Biochemist: The target is diaminopimelate decarboxylase from Actinomycetes, possibly a single domain of it: MASMTWDTEFECVIRCYLPSLDMDAPLDPDLVLSAFGLDSIGMVGLIASLEQMYGVVFPDEELVPANFATPRAAWATVTSLIAADRLAG

The starting antibody Fv, numbered sequentially along each chain, is: VH: QVQLVQSGAEVKKPGASVKVSCKASGYTFTDYRIEWVRQAPRQGLEWMGEIKPKNGYARLNQKFKDRVTMTRDTSTSTVYMELSSLRSEDTAVYYCARNEYYQAMAYWGQGTLVTVSS VL: DIVMTQTPLSLSVTPGQPASISCRSSQSVLLSNGLKGLYWYLHKPGQPPQLLIYEISKRYSGVPDRFSGSGSGTDFTLKISRVEAEDVGVYYCMQFDPLTTTFGGGTKVEIK

Predicted structure:
Amino acid sequence: MASMTWDTEFECVIRCYLPSLDMDAPLDPDLVLSAFGLDSIGMVGLIASLEQMYGVVFPDEELVPANFATPRAAWATVTSLIAADRLAG
Amino acid sequence: QVQLVQSGAEVKKPGASVKVSCKASGYTFTDYRIEWVRQAPRQGLEWMGEIKPKNGYARLNQKFKDRVTMTRDTSTSTVYMELSSLRSEDTAVYYCARNEYYQAMAYWGQGTLVTVSS
Amino acid sequence: DIVMTQTPLSLSVTPGQPASISCRSSQSVLLSNGLKGLYWYLHKPGQPPQLLIYEISKRYSGVPDRFSGSGSGTDFTLKISRVEAEDVGVYYCMQFDPLTTTFGGGTKVEIK
Repeated sequence: MASMTWDTEFECVIRCYLPSLDMDAPLDPDLVLSAFGLDSIGMVGLIASLEQMYGVVFPDEELVPANFATPRAAWATVTSLIAADRLAG
Repeated sequence: QVQLVQSGAEVKKPGASVKVSCKASGYTFTDYRIEWVRQAPRQGLEWMGEIKPKNGYARLNQKFKDRVTMTRDTSTSTVYMELSSLRSEDTAVYYCARNEYYQAMAYWGQGTLVTVSS
Repeated sequence: DIVMTQTPLSLSVTPGQPASISCRSSQSVLLSNGLKGLYWYLHKPGQPPQLLIYEISKRYSGVPDRFSGSGSGTDFTLKISRVEAEDVGVYYCMQFDPLTTTFGGGTKVEIK
């Protein structure tokens, strides 16, 4: 499966906030981001980077730790906002 | 009436670039995304990407990411698609279309033939 | 990557006879907001593509009722109850996903 759950840009951004993940290790969709170096300061940076990269703004109710706990959760949060923008009008 | 009017046909040599324009009228330009779709001879339709005119954010098909730039000019209600490093397989009709949200692409431009000949 | 597979590749139909086109998606078309991201387009020679069906089965404005869409899961069908000369062209299914838009390979419909 060449294209897994996310694009290359998402993976690059996430890895920038994971100092404890080896560069050659795969980014597992269920990897616990805080266990690999994402702290509260890093989370603010990650959120800002995702907003800038995908042209979205996370509403306050989406800014909860669970939404950014794993790559899968963060990607689902981002894609839900993109889908709402493309489809809901 | 919603209209999307594209620039005229282009003939280019391999290695050159082409910039196709799509001028929107009959609606609030910044309220809708514009999609770009192409069709090469004897090929199917291929989505190239989209642009959000309000902020200029473009989302591109990964196949074209390194060669496509999408821009807009809100003062003229026009979007542009530029494809660089042209190859003969880029010969196609290029369409812009307005994203109608849940109805997807319902209003299309007339198409722009780009011919890349060596 | 999403893959949309259409069958058949081409179809020759006697005027007035039915036609049926299949589309299979490599992943579910159900979006997180409940929309069903499966669409049908007709591309006639010399014209831009035109929307026929949105959200699996809803006919776009002005589309004759001889066109109907159906399906669920990953398997979808477009039916034309009585093919007319104006229906000639290439039919595409399309999946609309949050990040991307993917067309099927197309089905050419011709009159015998």

Where do they meet?

Structural biologist: Every structure and outcome here is a computed prediction, not a laboratory measurement. The site centres on the target's C-terminal helix. Target R86 forms salt bridges with heavy-chain E35 and E50 and hydrogen bonds with light-chain CDR-L3, while target L87 lies among hydrophobic side chains. Heavy-chain CDR-H2 also covers target M53, Y54 and G55.

Biochemist: How does heavy-chain Y57T/light-chain L99F bind compared with the start, our working design?

Structural biologist: It is predicted to bind far more weakly. Heavy-chain Y57 originally rests against target M53, Y54 and G55, and light-chain L99 against target W75 and I82. The variant cannot be placed reliably, so either the lost ring or the added bulk could be responsible.

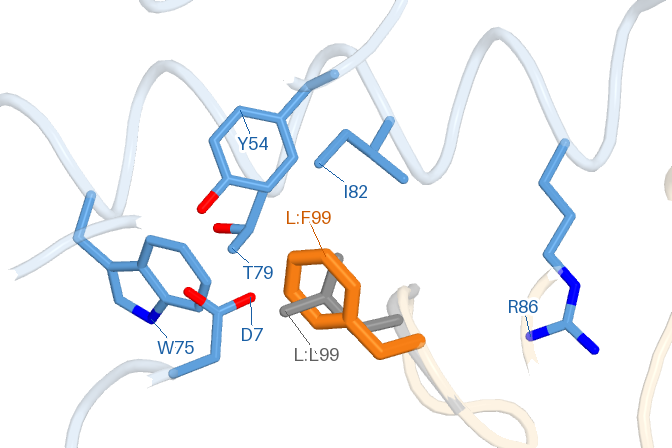
Light-chain L99F near target W75 and I82, with the old side chain gray, the new one orange and target residues blue. These views use one predicted model apiece and draw its polar contacts as dashes; the description keeps to bonds found in a majority of the models.

Biochemist: Where does heavy-chain R33K land relative to the working design?

Structural biologist: About on par in the prediction, so we retain arginine. In CDR-H1, lysine keeps the salt bridge to target D85 but loses both the packing and the like-charge proximity to target R86, whose backbone gains a hydrogen bond from heavy-chain N99. These changes may cancel.

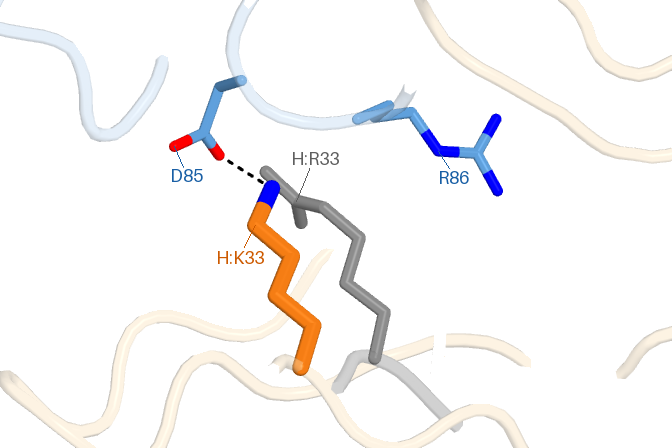
Heavy-chain R33K with target D85 and R86.

Biochemist: Does heavy-chain Y57D/Y101F improve complementarity?

Structural biologist: No, predicted binding worsens greatly, and no dependable arrangement emerges. Aspartate replaces the ring covering target M53 through G55 with a charge, while phenylalanine removes a CDR-H3 hydroxyl near target L87, A88 and G89. The former seems chemically harsher, but neither is isolated.

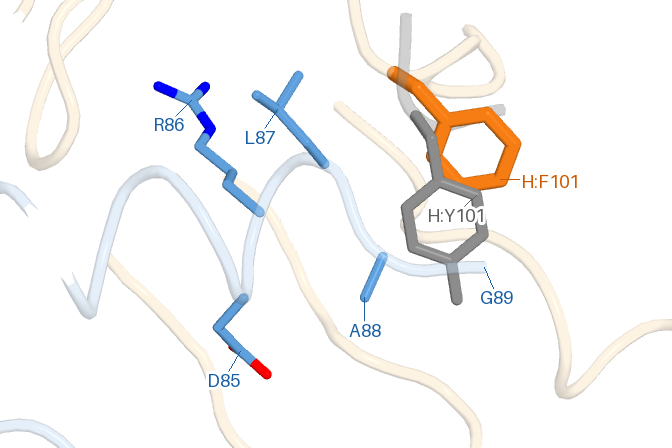
Heavy-chain Y101F with target L87, A88 and G89.

Biochemist: Is heavy-chain E50W an upgrade?

Structural biologist: No, it is a large predicted downgrade. The CDR-H2 glutamate lies against target R86 and pairs with its charge. Tryptophan is bulky and neutral, so losing that salt bridge is a plausible cause, although the new geometry is uncertain.

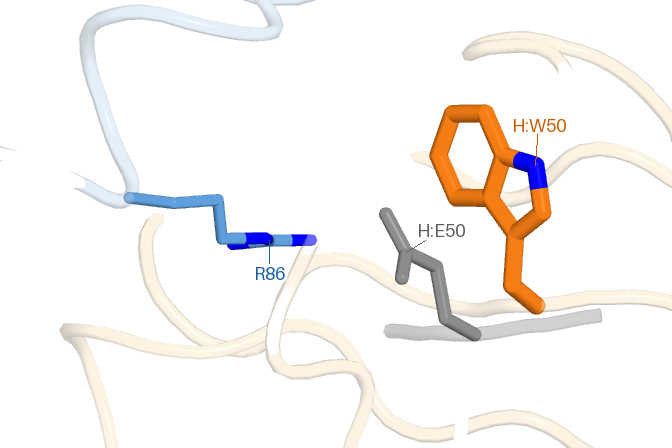
Heavy-chain E50W with target R86.

Biochemist: Does heavy-chain N99D/light-chain F96L raise, lower or preserve binding?

Structural biologist: It lowers predicted binding, so the start remains our working design. Heavy-chain N99 only grazes target R86, whereas light-chain F96 presses against target R86 and L87. Leucine may cover them less well, but without a trustworthy structure or separate mutations, the cause stays open.

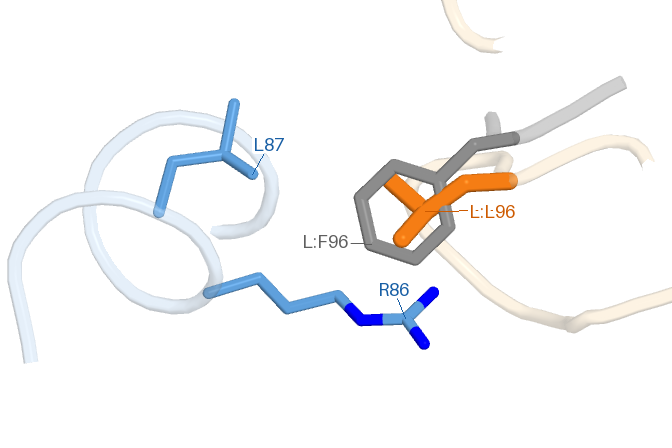
Light-chain F96L with target R86 and L87.

Biochemist: How does heavy-chain Y57F compare?

Structural biologist: It is predicted to bind more tightly and becomes the working design. The hydrogen bond to the target M53 backbone disappears, while the ring still covers target M53, Y54 and G55. That suggests the ring does the useful work, and the hydroxyl may not repay the cost of shedding water.

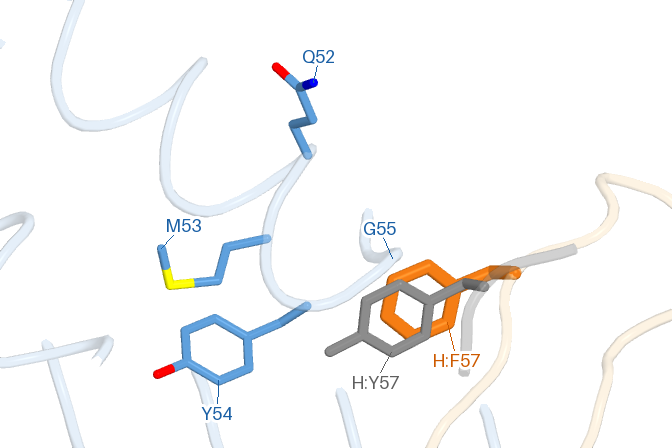
Heavy-chain Y57F with target M53, Y54 and G55.

Biochemist: Where does heavy-chain R33H/light-chain L35Y land against that design?

Structural biologist: Above it in the prediction, and both mutations carry forward. Histidine still touches target D85, but gives up arginine's salt bridge and backbone hydrogen bond there, along with packing against target R86. The CDR-L1 tyrosine contacts target L87, as leucine does. Heavy-chain Y102 now meets that residue too, and heavy-chain N99 hydrogen-bonds to the target R86 backbone. Better enclosure of target L87 may help, though neither mutation can take sole credit.

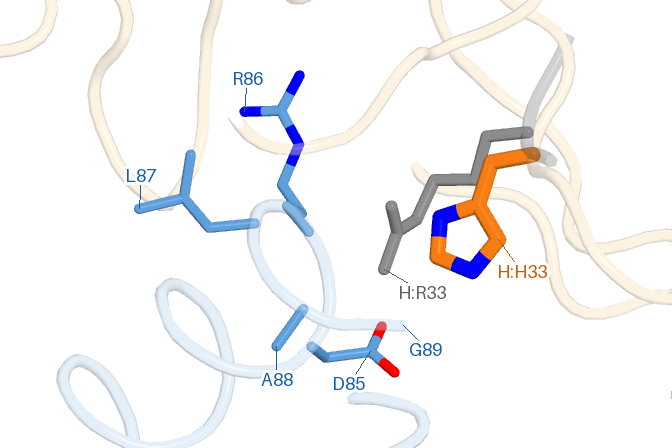
Heavy-chain R33H with target D85 through G89.

Biochemist: Does heavy-chain Y101P improve the fit?

Structural biologist: Yes, predicted binding improves greatly, and proline joins the working design. Tyrosine spans target L87, A88 and G89, whereas proline touches only A88. However, heavy-chain H33 gains packing and a backbone-to-backbone hydrogen bond with target G89. Target R86 gains contact with heavy-chain R59, while losing its bonds to heavy-chain E35 and N99. Proline restricts the backbone and may shape CDR-H3 so that the target's tail seats better.

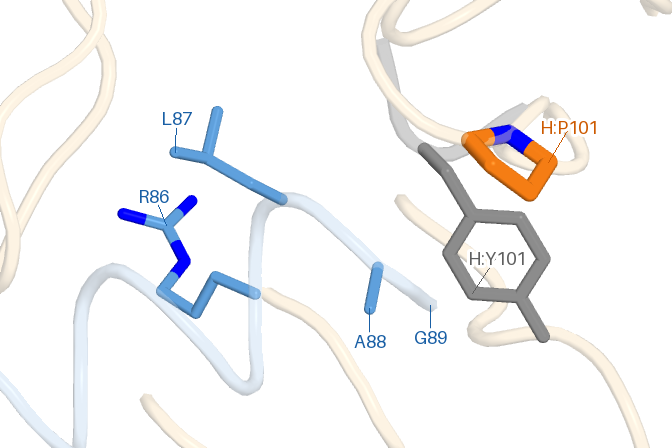
Heavy-chain Y101P with target L87, A88 and G89.

Biochemist: Is heavy-chain Y32H an upgrade?

Structural biologist: No, it is a predicted sideways move, so tyrosine stays. Either ring merely brushes target G89, which suggests this CDR-H1 side chain has little to gain or lose from the swap.

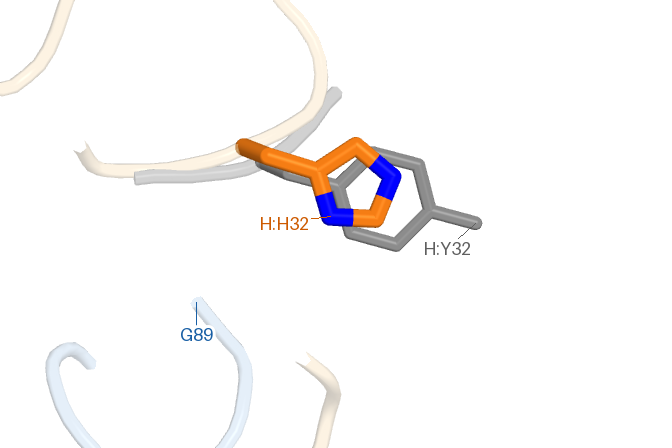
Heavy-chain Y32H with target G89.

Biochemist: Does heavy-chain E50Y raise, lower or preserve binding?

Structural biologist: It lowers computed binding. Tyrosine still lies against target R86 but cannot form glutamate's salt bridge. That arginine regains a bridge to heavy-chain E35 while losing contacts with heavy-chain R59 and light-chain P98, apparently an unequal exchange.

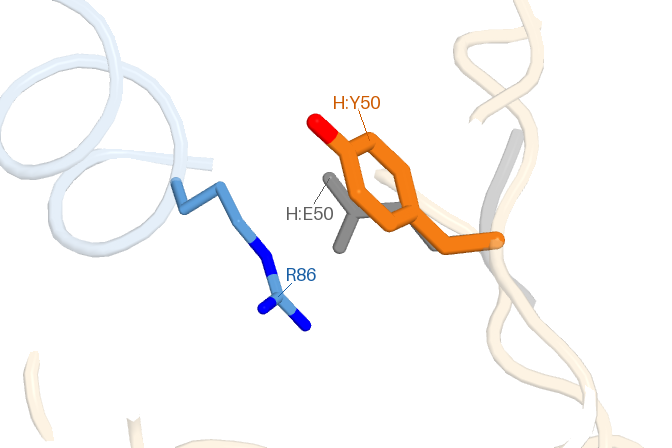
Heavy-chain E50Y with target R86.

Biochemist: How does heavy-chain E50N bind compared with the working design?

Structural biologist: Far more weakly, as modelled. Shorter and uncharged, asparagine scarcely reaches target R86, losing both the packing and the salt bridge. Heavy-chain R59 shifts its packing to target I82, and heavy-chain E35 again pairs with target R86 without rescuing the variant. Glutamate's reach and charge both seem useful.

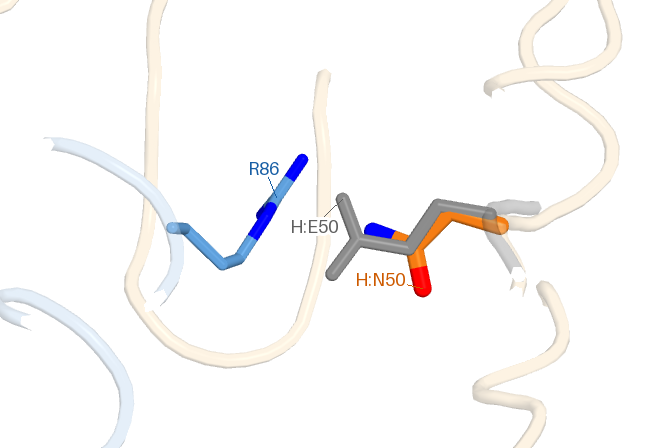
Heavy-chain E50N with target R86.

Biochemist: Where does heavy-chain R59D land?

Structural biologist: Far below the working design in predicted binding. This CDR-H2 arginine packs against target R86 despite their like charges, and hydrogen-bonds to the target Y54 backbone. Aspartate makes no lasting contact, and light-chain P98 loses its backbone hydrogen bond to target R86. An opposite charge probably offers little when the side chain is too short to engage.

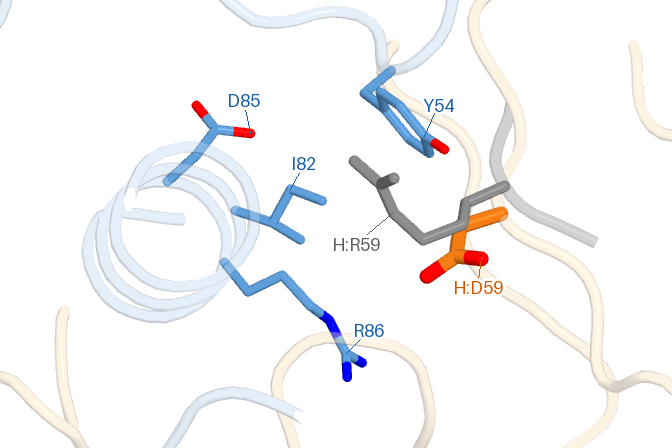
Heavy-chain R59D with target Y54 and R86.

Biochemist: Does heavy-chain E50W/light-chain T100D improve complementarity?

Structural biologist: No, computed binding worsens sharply. Tryptophan contacts target I82 and R86 but forfeits the salt bridge. Light-chain T100 has a backbone hydrogen bond to target R86, whereas aspartate holds no consistent contact. Heavy-chain R59 and K52 also lose their hydrogen bonds to target Y54 and G55, respectively. Since the tryptophan alone fares badly in the starting design, the aspartate's share is unclear.

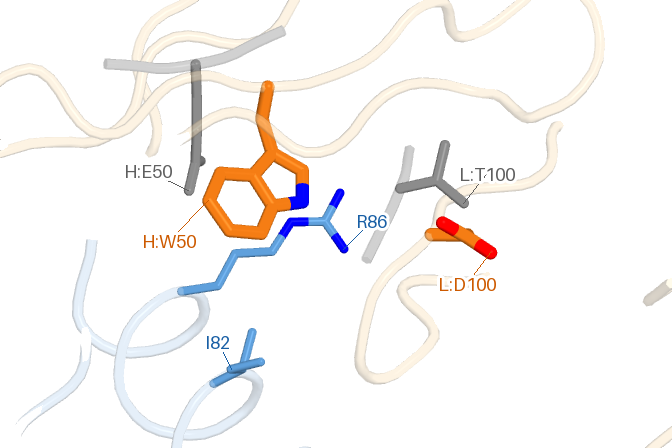
Heavy-chain E50W/light-chain T100D with target I82 and R86.

Biochemist: Is light-chain D97Q an upgrade?

Structural biologist: No, predicted binding is about the same, and we keep aspartate. Both residues make a backbone hydrogen bond to target R86, which probably explains the tolerance. Heavy-chain R59 moves its packing from target R86 to I82 with no evident cost.

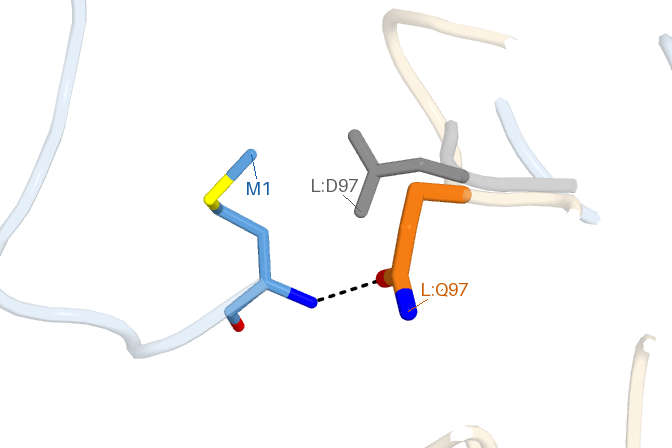
Light-chain D97Q with target M1.

Biochemist: Does heavy-chain R59N raise, lower or preserve binding?

Structural biologist: It lowers predicted binding greatly. Asparagine loses arginine's contacts with target Y54 and R86, and the light-chain P98 hydrogen bond disappears too. New packing by light-chain L31 on target L87 and light-chain L99 on target I82 does not compensate. Neutral asparagine fares much like aspartate, suggesting that the main loss is arginine's long, hydrogen-bonding side chain.

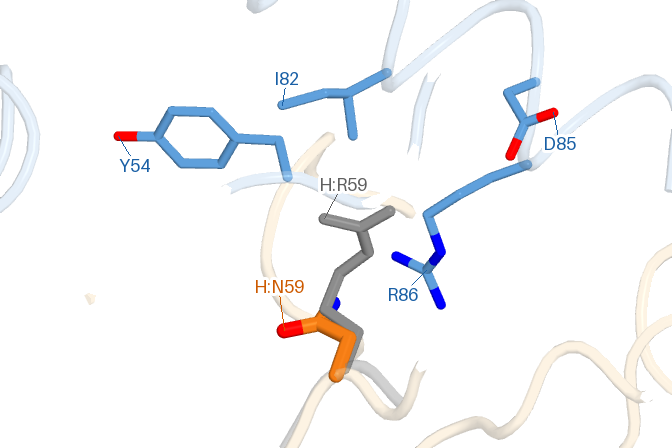
Heavy-chain R59N with target Y54 and R86.

Biochemist: Which design comes out best overall?

Structural biologist: The one carrying heavy-chain R33H/Y57F/Y101P and light-chain L35Y. It is predicted to bind far better than the start, with a confidently modelled interface.

Its sequence is: VH: QVQLVQSGAEVKKPGASVKVSCKASGYTFTDYHIEWVRQAPRQGLEWMGEIKPKNGFARLNQKFKDRVTMTRDTSTSTVYMELSSLRSEDTAVYYCARNEPYQAMAYWGQGTLVTVSS VL: DIVMTQTPLSLSVTPGQPASISCRSSQSVLLSNGYKGLYWYLHKPGQPPQLLIYEISKRYSGVPDRFSGSGSGTDFTLKISRVEAEDVGVYYCMQFDPLTTTFGGGTKVEIK

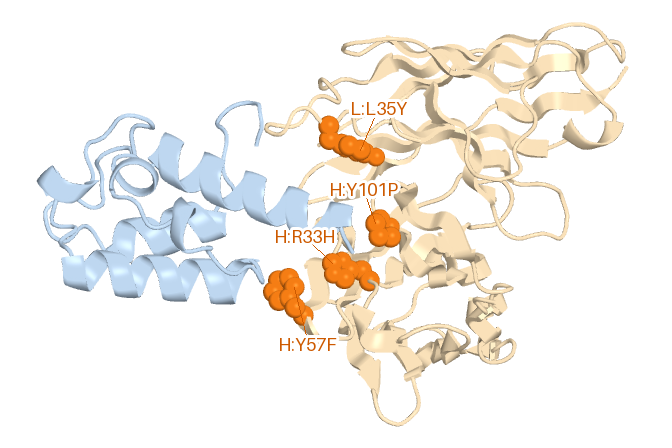
The whole final complex, with the target pale blue, the binder pale orange and side chains that differ from the start as orange spheres.

Biochemist: What does this target want from a binder?

Structural biologist: The predictions favor a pocket around target R86, with glutamate at heavy-chain 50 to pair with its charge and arginine at heavy-chain 59 to flank it and reach the target Y54 backbone. Light-chain D97, P98, T100 and T101 add hydrogen bonds, mostly through the backbone.

Around that pocket, they favor phenylalanine at heavy-chain 57 over target M53 through G55, and proline at heavy-chain 101 beside target A88. Heavy-chain H33 and light-chain Y35 are supported as a pair, the latter joining light-chain F96 and heavy-chain Y102 in an aromatic enclosure for target L87. The best design also retains light-chain L99 against target Y54 and W75, and salt bridges from heavy-chain K52 and K65 to target D85 and E9, though none of these three is varied alone.

The predictions argue against short replacements at heavy-chain 59 and neutral ones at heavy-chain 50, even when they restore the heavy-chain E35 salt bridge. Removing the rings at heavy-chain 57 or light-chain 96 also looks risky, although that evidence comes only from paired mutations.